User: What surface does this 77-residue minibinder cover on its target, a DUF6933 domain-containing protein from Tenacibaculum?

Target: MITLYCSNKLQKYLGFKDNQIEQDKHNSVNSWNGHLFTVNRKKCLFFMNQDTYFSFIVYDIKKPDIKHLDKLFITGFIKELNKLQLITPEQETQLKNRFTKVFLHKSINNRKVIGNINNLIQILDFHKSEFEDMQLYFETETLNKIPLKQLGFMFPFEAIQTKLNQLFTHLQIQK

Starting binder: MSLLFLYLRIILSQMPKDVDDYDPNDPEFIRLAENLKIFLESNGLDPNDPNLTPEEREILEHAFKVVELYEEHMASQ

The predicted pose of the binder on its target:
Amino acid sequence: MITLYCSNKLQKYLGFKDNQIEQDKHNSVNSWNGHLFTVNRKKCLFFMNQDTYFSFIVYDIKKPDIKHLDKLFITGFIKELNKLQLITPEQETQLKNRFTKVFLHKSINNRKVIGNINNLIQILDFHKSEFEDMQLYFETETLNKIPLKQLGFMFPFEAIQTKLNQLFTHLQIQK
Amino acid sequence: MSLLFLYLRIILSQMPKDVDDYDPNDPEFIRLAENLKIFLESNGLDPNDPNLTPEEREILEHAFKVVELYEEHMASQ
């Protein structure tokens, strides 16, 4: 299960007022921040994991697409993991089976995560004149390869891989 | 400004502005400096490139000063 802490702009766009679930079950890889932003007049969703700063973007969403937010999230997450070669086809299936629902939560004002999201969105906005449909994937891949002080200057892709390895070890026990 | 220099600016913005404030014994500094050295070498970035803008040159000079501090410290060990 995924808990998504929404920016105020994203909360308004999704149209919810109350947290959908009061269960704060912090587990590896399940807590994320979500932001709504615009690039080249297209609305996009920016997601960042709270523990690892691992991020991915869902591009060019329309208002009806938010009815499928669960699918948008897991599809985007899996796509980014595959681009970075962090998971196997079996592990992809396990993630899809485990992360089937996104629970919406109001912002918790995590300044470290929000600050990193804003910095990365600023990069995307600055280079928008160089963007083609596929260049944005290049930016996203580079985003997870920026060493972060909050990680002791390790990379977000390394941090998420560690958490995923712990999760997959646990899931193998459940077979 | 190219993507490489924007990424360098983001990395360096997480560090003190004055190189004299760096602690070369800090394991986090050492990890950063090693990664920064690899990044600069892998991308062939040269502070003497005449095509750099003034901002790009300033960013790149800061990055090389960090690597130089690291290399001097490691040589003194």

Model: It covers a helical patch, including Ile123 and His127, and a loop from Ile146 to Phe155. Binder helix 1 spans both, while helix 2 lies along the loop. Every residue numbered above 100 here is the target's; the rest are the binder's. All structures and outcomes are computed, with nothing measured in a lab.

User: Leu32 in helix 2 rests against Phe153. Which way does L32F shift predicted affinity?

Model: Upward. Phe32 keeps that contact, probably helped by pairing two aromatic rings, and Ile38 now reaches Phe155. This design becomes the reference, the best so far, on which subsequent substitutions are made.

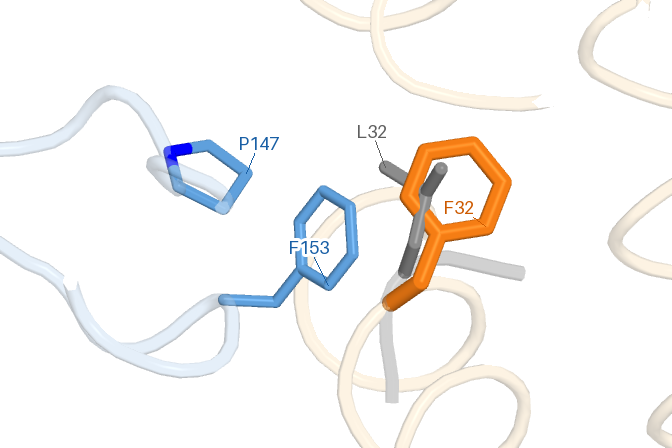
L32F beside target Pro147 and Phe153, with the old side chain gray, the new orange and target residues blue. The close-ups each come from a single predicted structure, whose polar contacts are dashed; the text counts only contacts that most of the models share.

User: Leu6 in helix 1 touches Ile123 and His127; Ser42 in helix 2 has no steady partner. Would skipping L6Q/S42E mean missing a better binder?

Model: Yes, predicted binding improves. Gln6 keeps both contacts, and Glu42 forms a salt bridge with Lys145, a plausible cause, though neither substitution is tested alone. Both join the reference.

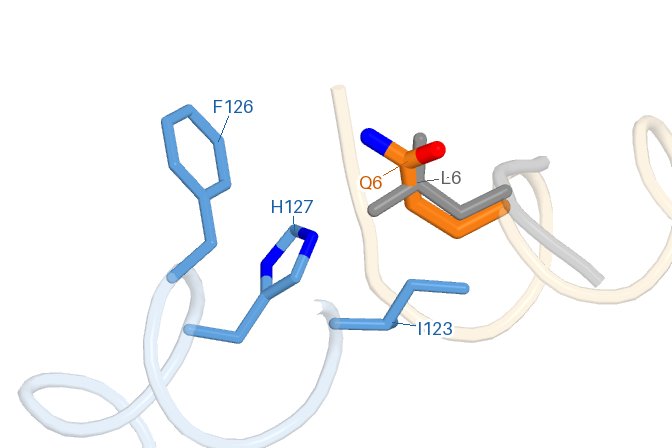
L6Q beside target Ile123, Phe126 and His127.

User: Leu4 in helix 1 grazes Thr142. What's the likely effect of L4Q?

Model: Likely no real change. Gln4 makes no lasting contact, suggesting a peripheral position. The reference keeps leucine.

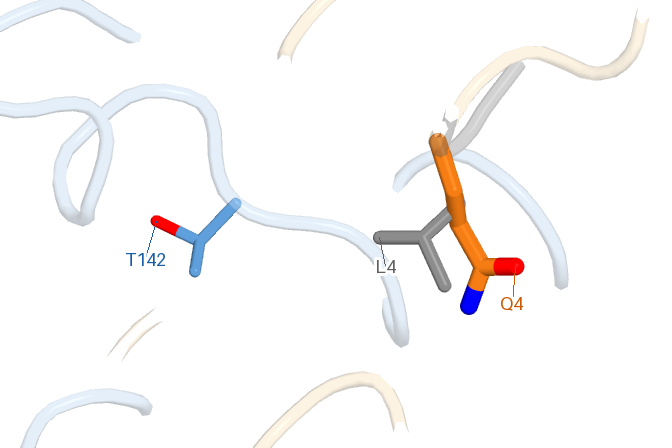
L4Q beside target Thr142.

User: In helix 2, Glu28 pairs with Lys149, and both it and Phe32 touch Phe153. How does E28R/F32L fare?

Model: Far worse, in the prediction. Both still touch Phe153, but Arg28 puts a positive charge near Lys149. Repulsion probably compounds the cost of undoing L32F.

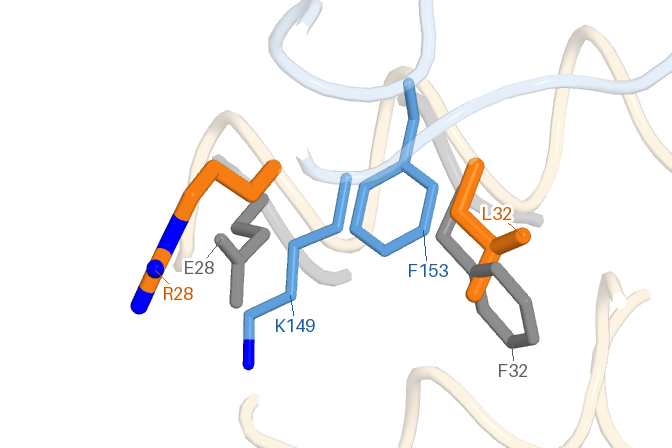
E28R/F32L beside target Lys149 and Phe153.

User: Asn35 in helix 2 touches Pro147 and Phe155 and hydrogen-bonds to the Phe153 backbone. True or false: N35L changes binding very little.

Model: False; predicted binding deteriorates sharply. Leucine contacts all three residues, but its side chain cannot hydrogen-bond, and the Glu42 salt bridge also disappears. Nonpolar contact alone seems a poor replacement.

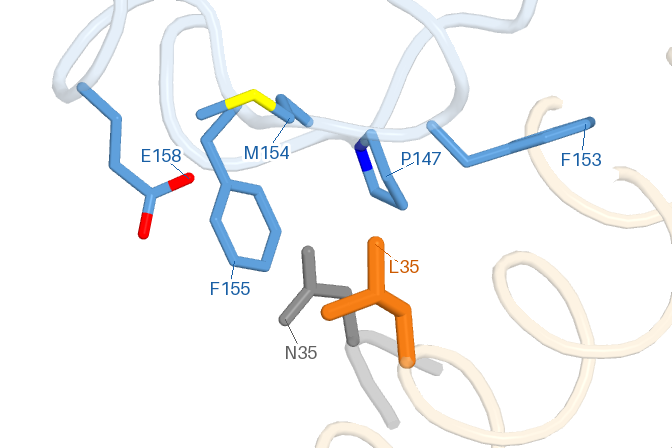
N35L beside target Pro147, Phe153 and Phe155.

User: Gln14 in helix 1 hydrogen-bonds to the backbones of Pro147 and Lys149, while Ile30 in helix 2 and loop residue Leu45 lack steady contacts. Changing these with Asn35, does Q14N/I30L/N35R/L45F weaken binding?

Model: No, predicted binding is about unchanged, and the reference stands. The shorter Asn14 loses both hydrogen bonds, and Leu30 and Phe45 find no partner. Arg35 trades its backbone bond for a salt bridge with Glu158, which may offset the losses.

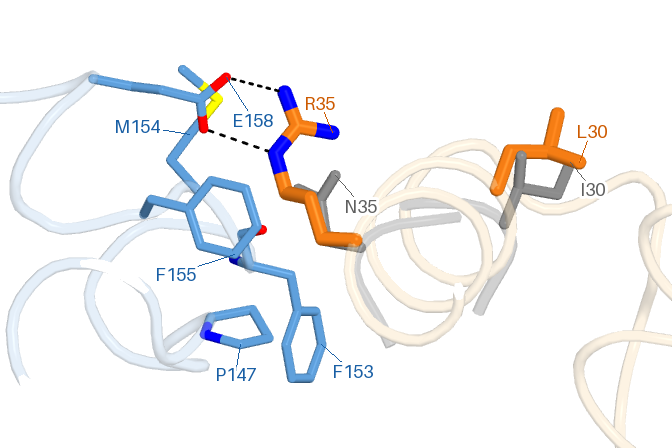
N35R and I30L, with target Pro147, Phe155 and Glu158.

User: Tyr7 in helix 1 lies against Thr142, Leu143 and Ile146. Arg9, like Phe64 and His73 in helix 3, has no regular partner. Which way does Y7L/R9A/F64D/H73A move affinity?

Model: Neither way appreciably, by prediction, so none is kept. Leu7 retains Leu143 and Ile146, suggesting that a ring is unnecessary there. The other three stay out of contact.

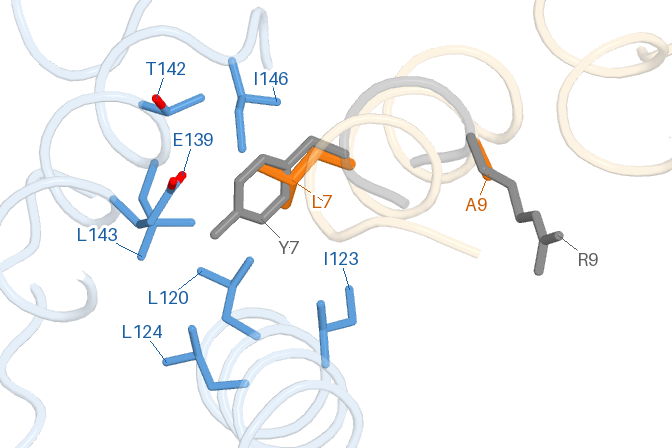
Y7L and R9A, with target Thr142, Leu143 and Ile146.

User: S2Y/Y7V/M15W/N35M alters Tyr7 and Asn35 plus two loop residues: Ser2, which brushes His127, and Met15, which touches Phe153. Would dropping it cost me a better binder?

Model: No, drop it; predicted binding declines steeply. No reliable bound arrangement emerges, so contacts cannot explain the result. Losing the polar side chain at 35 is one suspect, given N35L.

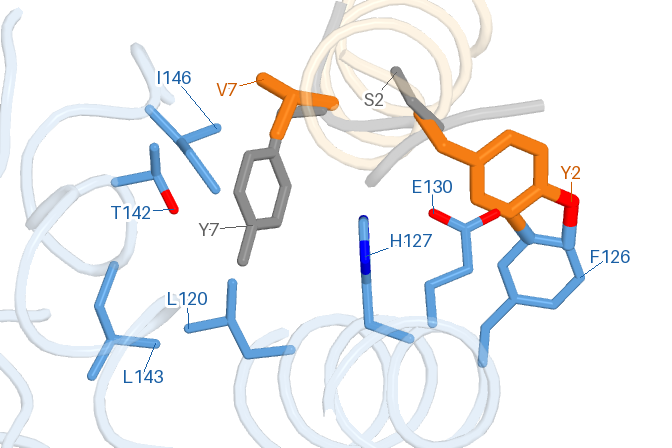
Y7V and S2Y, with target His127, Thr142, Leu143 and Ile146.

User: In helix 1, Leu3 touches His127, Phe131 and Glu139, and Ile11 touches Ile146 and Pro147. Leu36, next to Asn35, skims Pro147. What should I expect from L3K/I11T/N35D/L36Y?

Model: A large predicted loss in binding. The binder cannot be placed with confidence. Making two hydrophobic contact residues polar could hurt, as could an acid at 35, but their effects cannot be separated.

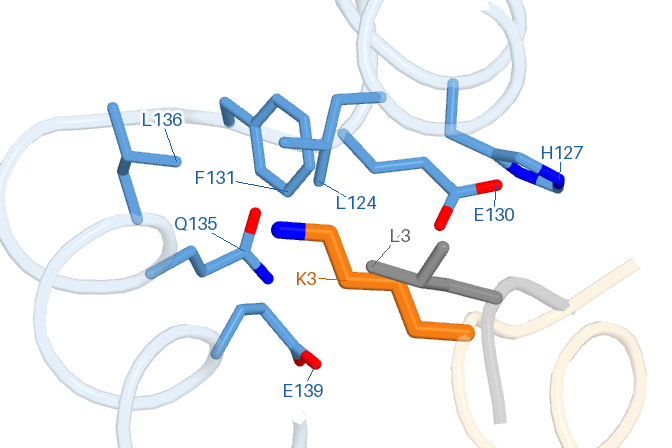
L3K, laid onto the earlier design's pose, beside target His127, Phe131 and Glu139.

User: Ile10 in helix 1 touches Ile123, Ile38 in helix 2 touches Phe155, and His62 in helix 3 has no steady contact. With Tyr7 changed too, how does Y7L/I10F/I38E/H62F compare with the reference?

Model: About equally, as modelled, so it is not adopted. Leu7 adds Ile123, and Phe10 adds Asn119, Ile146 and Leu148. Glu38 still meets Phe155, Phe62 stays clear, and Gln6 loses Ile123. Broader packing may be offset by putting a charge against Phe155.

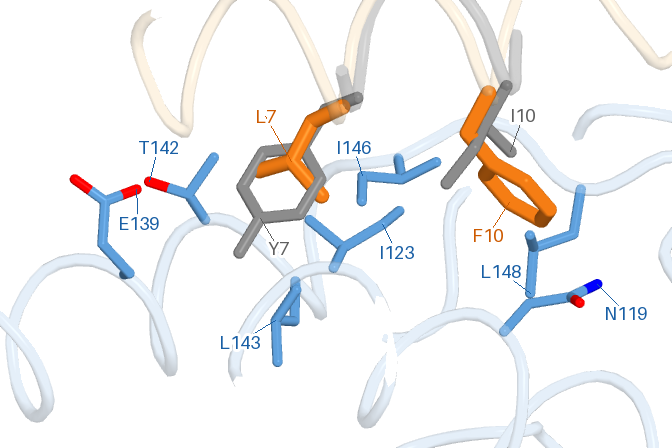
Y7L and I10F beside target Asn119, Ile123, Ile146 and Leu148.

User: Y7F/E28H/R31P/E42K changes Tyr7, both salt-bridging glutamates, and Arg31, which leans on Phe153 from helix 2. True or false: binding hardly changes.

Model: False; predicted binding is far weaker. Phe7 keeps tyrosine's contacts, but both salt bridges vanish, and Pro31 only grazes Gly152 and Phe153. Lost charge pairing and a proline within a helix could each contribute.

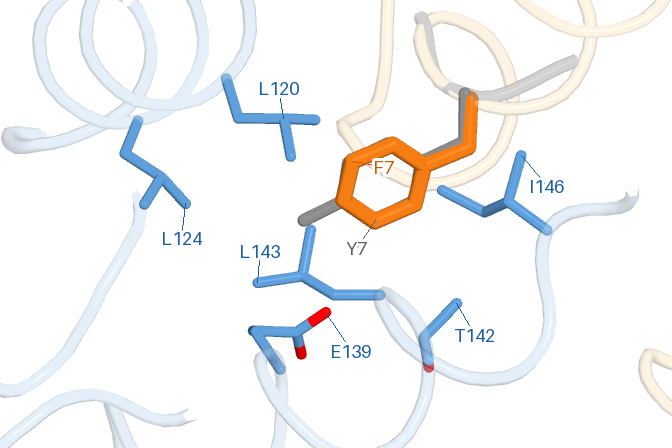
Y7F beside target Thr142, Leu143 and Ile146.

User: Gln14 bonds to the target loop's backbone, and Phe32 sits against Phe153. In which direction does Q14E/F32V shift affinity?

Model: Steeply downward, in the prediction, with no trustworthy complex to inspect. Glutamate cannot donate hydrogen bonds as glutamine does, and valine offers less surface than phenylalanine; either might matter.

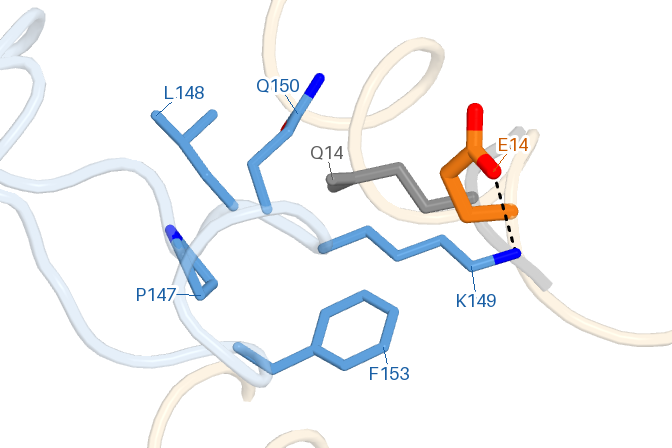
Q14E beside target Pro147, Lys149 and Phe153.

User: Y7F/Q14K changes that same glutamine and the tyrosine on Thr142, Leu143 and Ile146. Would I miss a better binder by leaving it out?

Model: No, expected binding falls greatly. Phe7 keeps its neighbours and adds Leu120, whereas Lys14 loses both backbone bonds and the Leu148 contact. Lysine, which also sits against the positive Lys149, is the likelier cause, though it is not isolated.

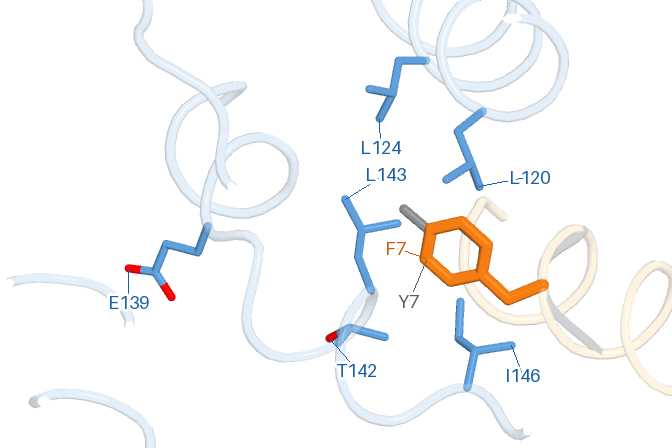
Y7F beside target Leu120, Thr142, Leu143 and Ile146.

User: Leu3 meets His127, Phe131 and Glu139, and Ile10 meets Ile123. What is L3F/I10A likely to do?

Model: Cause a large loss in predicted binding. Phe3 reaches new partners, including Leu124 and Tyr137, but Ala10 scarcely reaches Ile123. Extra contact at the helix's end may not make up for lost bulk at 10, or Phe3 may itself fit poorly.

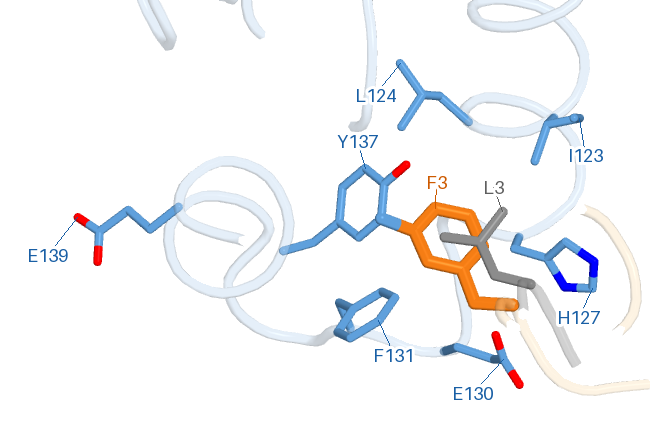
L3F beside target Leu124, His127, Phe131 and Tyr137.

User: Y7L/L8A/I10F/K17P revisits Tyr7 and Ile10 on the helical patch. Leu8 in helix 1 and loop residue Lys17 have no stable contacts. How does it fare?

Model: Better, as modelled, and all four enter the reference. Leu7 and Phe10 both span Ile123 and Ile146, Phe10 also reaches Asn119 and Leu148, and Phe39 gains Ile146. Fuller hydrophobic packing may help, yet the same pair gave no gain alongside I38E/H62F. Either those masked a benefit, or Ala8 and Pro17 help indirectly, without touching the target.

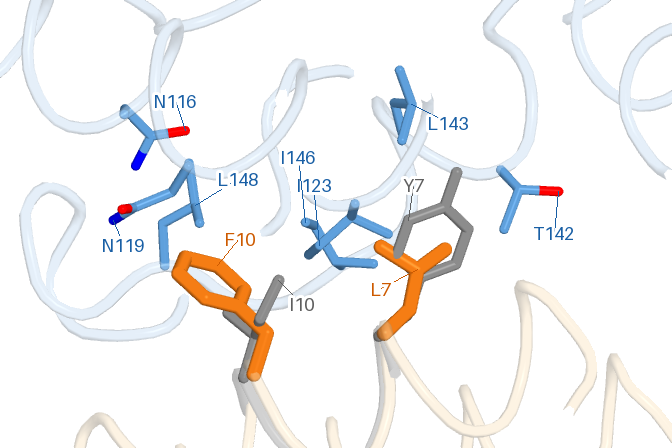
Y7L and I10F beside target Asn119, Ile123, Ile146 and Leu148.

User: Asn35 still bonds to the Phe153 backbone. How does N35D alone compare with the new reference?

Model: It is predicted to fare far worse. Asp35 keeps Pro147 and Phe155 but loses the hydrogen bond and lies near the negative Glu158. With shape nearly unchanged, the missing donor and charge repulsion are the likely reasons.

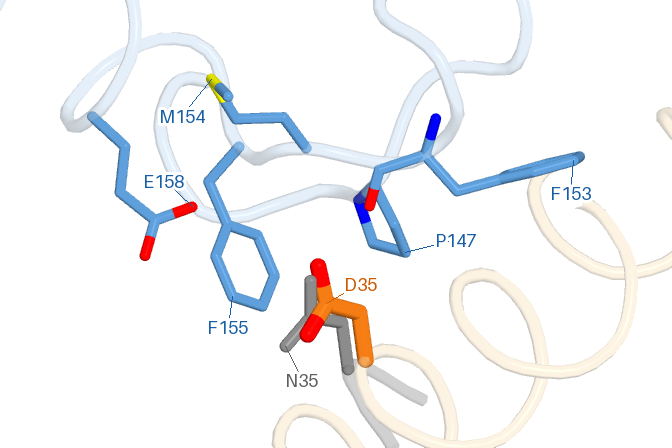
N35D beside target Pro147, Phe153, Phe155 and Glu158.

User: The backbone of terminal Met1 bonds to His127, and Leu7 touches Ile123, Thr142, Leu143 and Ile146. True or false: M1I/L7I/Q14K/N35V, which also replaces both loop-binding amides, makes little difference.

Model: False; computed binding deteriorates badly, and the binder's placement is uncertain. Earlier designs cast suspicion on Lys14 and Val35, without clearing the other two.

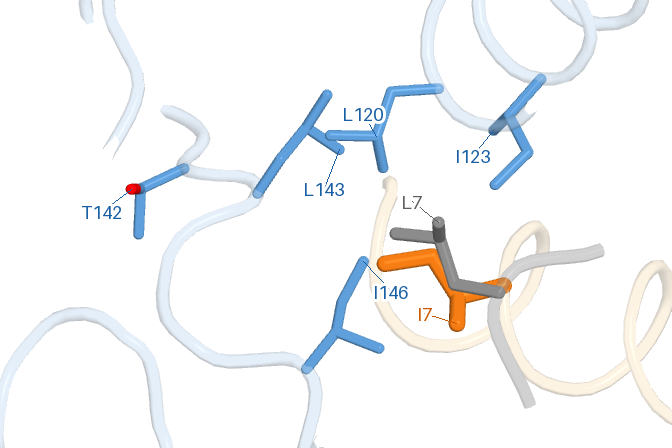
L7I beside target Ile123, Thr142, Leu143 and Ile146.

User: Which design is best overall?

Model: The one carrying L6Q/Y7L/L8A/I10F/K17P/L32F/S42E. It is predicted to bind far better than the start, with a confidently modelled interface.

Final binder: MSLLFQLARFILSQMPPDVDDYDPNDPEFIRFAENLKIFLEENGLDPNDPNLTPEEREILEHAFKVVELYEEHMASQ

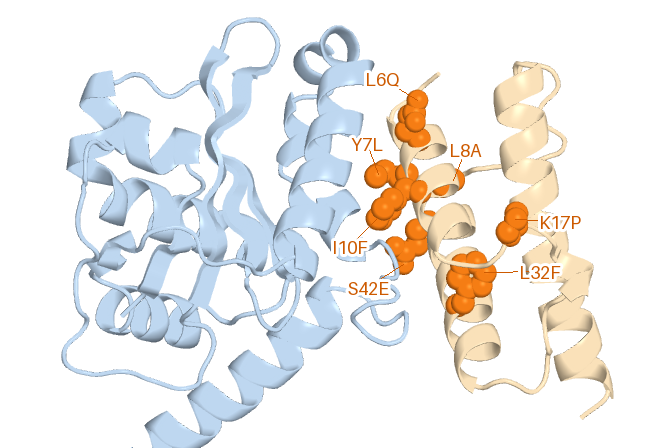
The final complex, with the target pale blue, the binder pale orange and side chains that differ from the start as orange spheres.

User: What does this target want from a binder?

Model: The predictions favor hydrophobic packing combined with hydrogen bonds to the target loop's backbone. On helix 1, Leu7, Phe10 and Ile11 cover the surface around Ile123 and Ile146. Position 7 accepts tyrosine or leucine, and position 10 isoleucine or phenylalanine. On helix 2, phenylalanine is preferred over leucine at 32, against Phe153.

The amides Gln14 and Asn35 supply the backbone bonds. The only design to replace either without a predicted loss combines Asn14 with Arg35, which finds another polar partner in Glu158. Glutamates at 28 and 42 complement Lys149 and Lys145.

The clearest things to avoid are leucine and aspartate at 35. Combined substitutions also argue, less directly, against a charge at 14, alanine at 10, proline at 31, and positive side chains facing the target's lysines.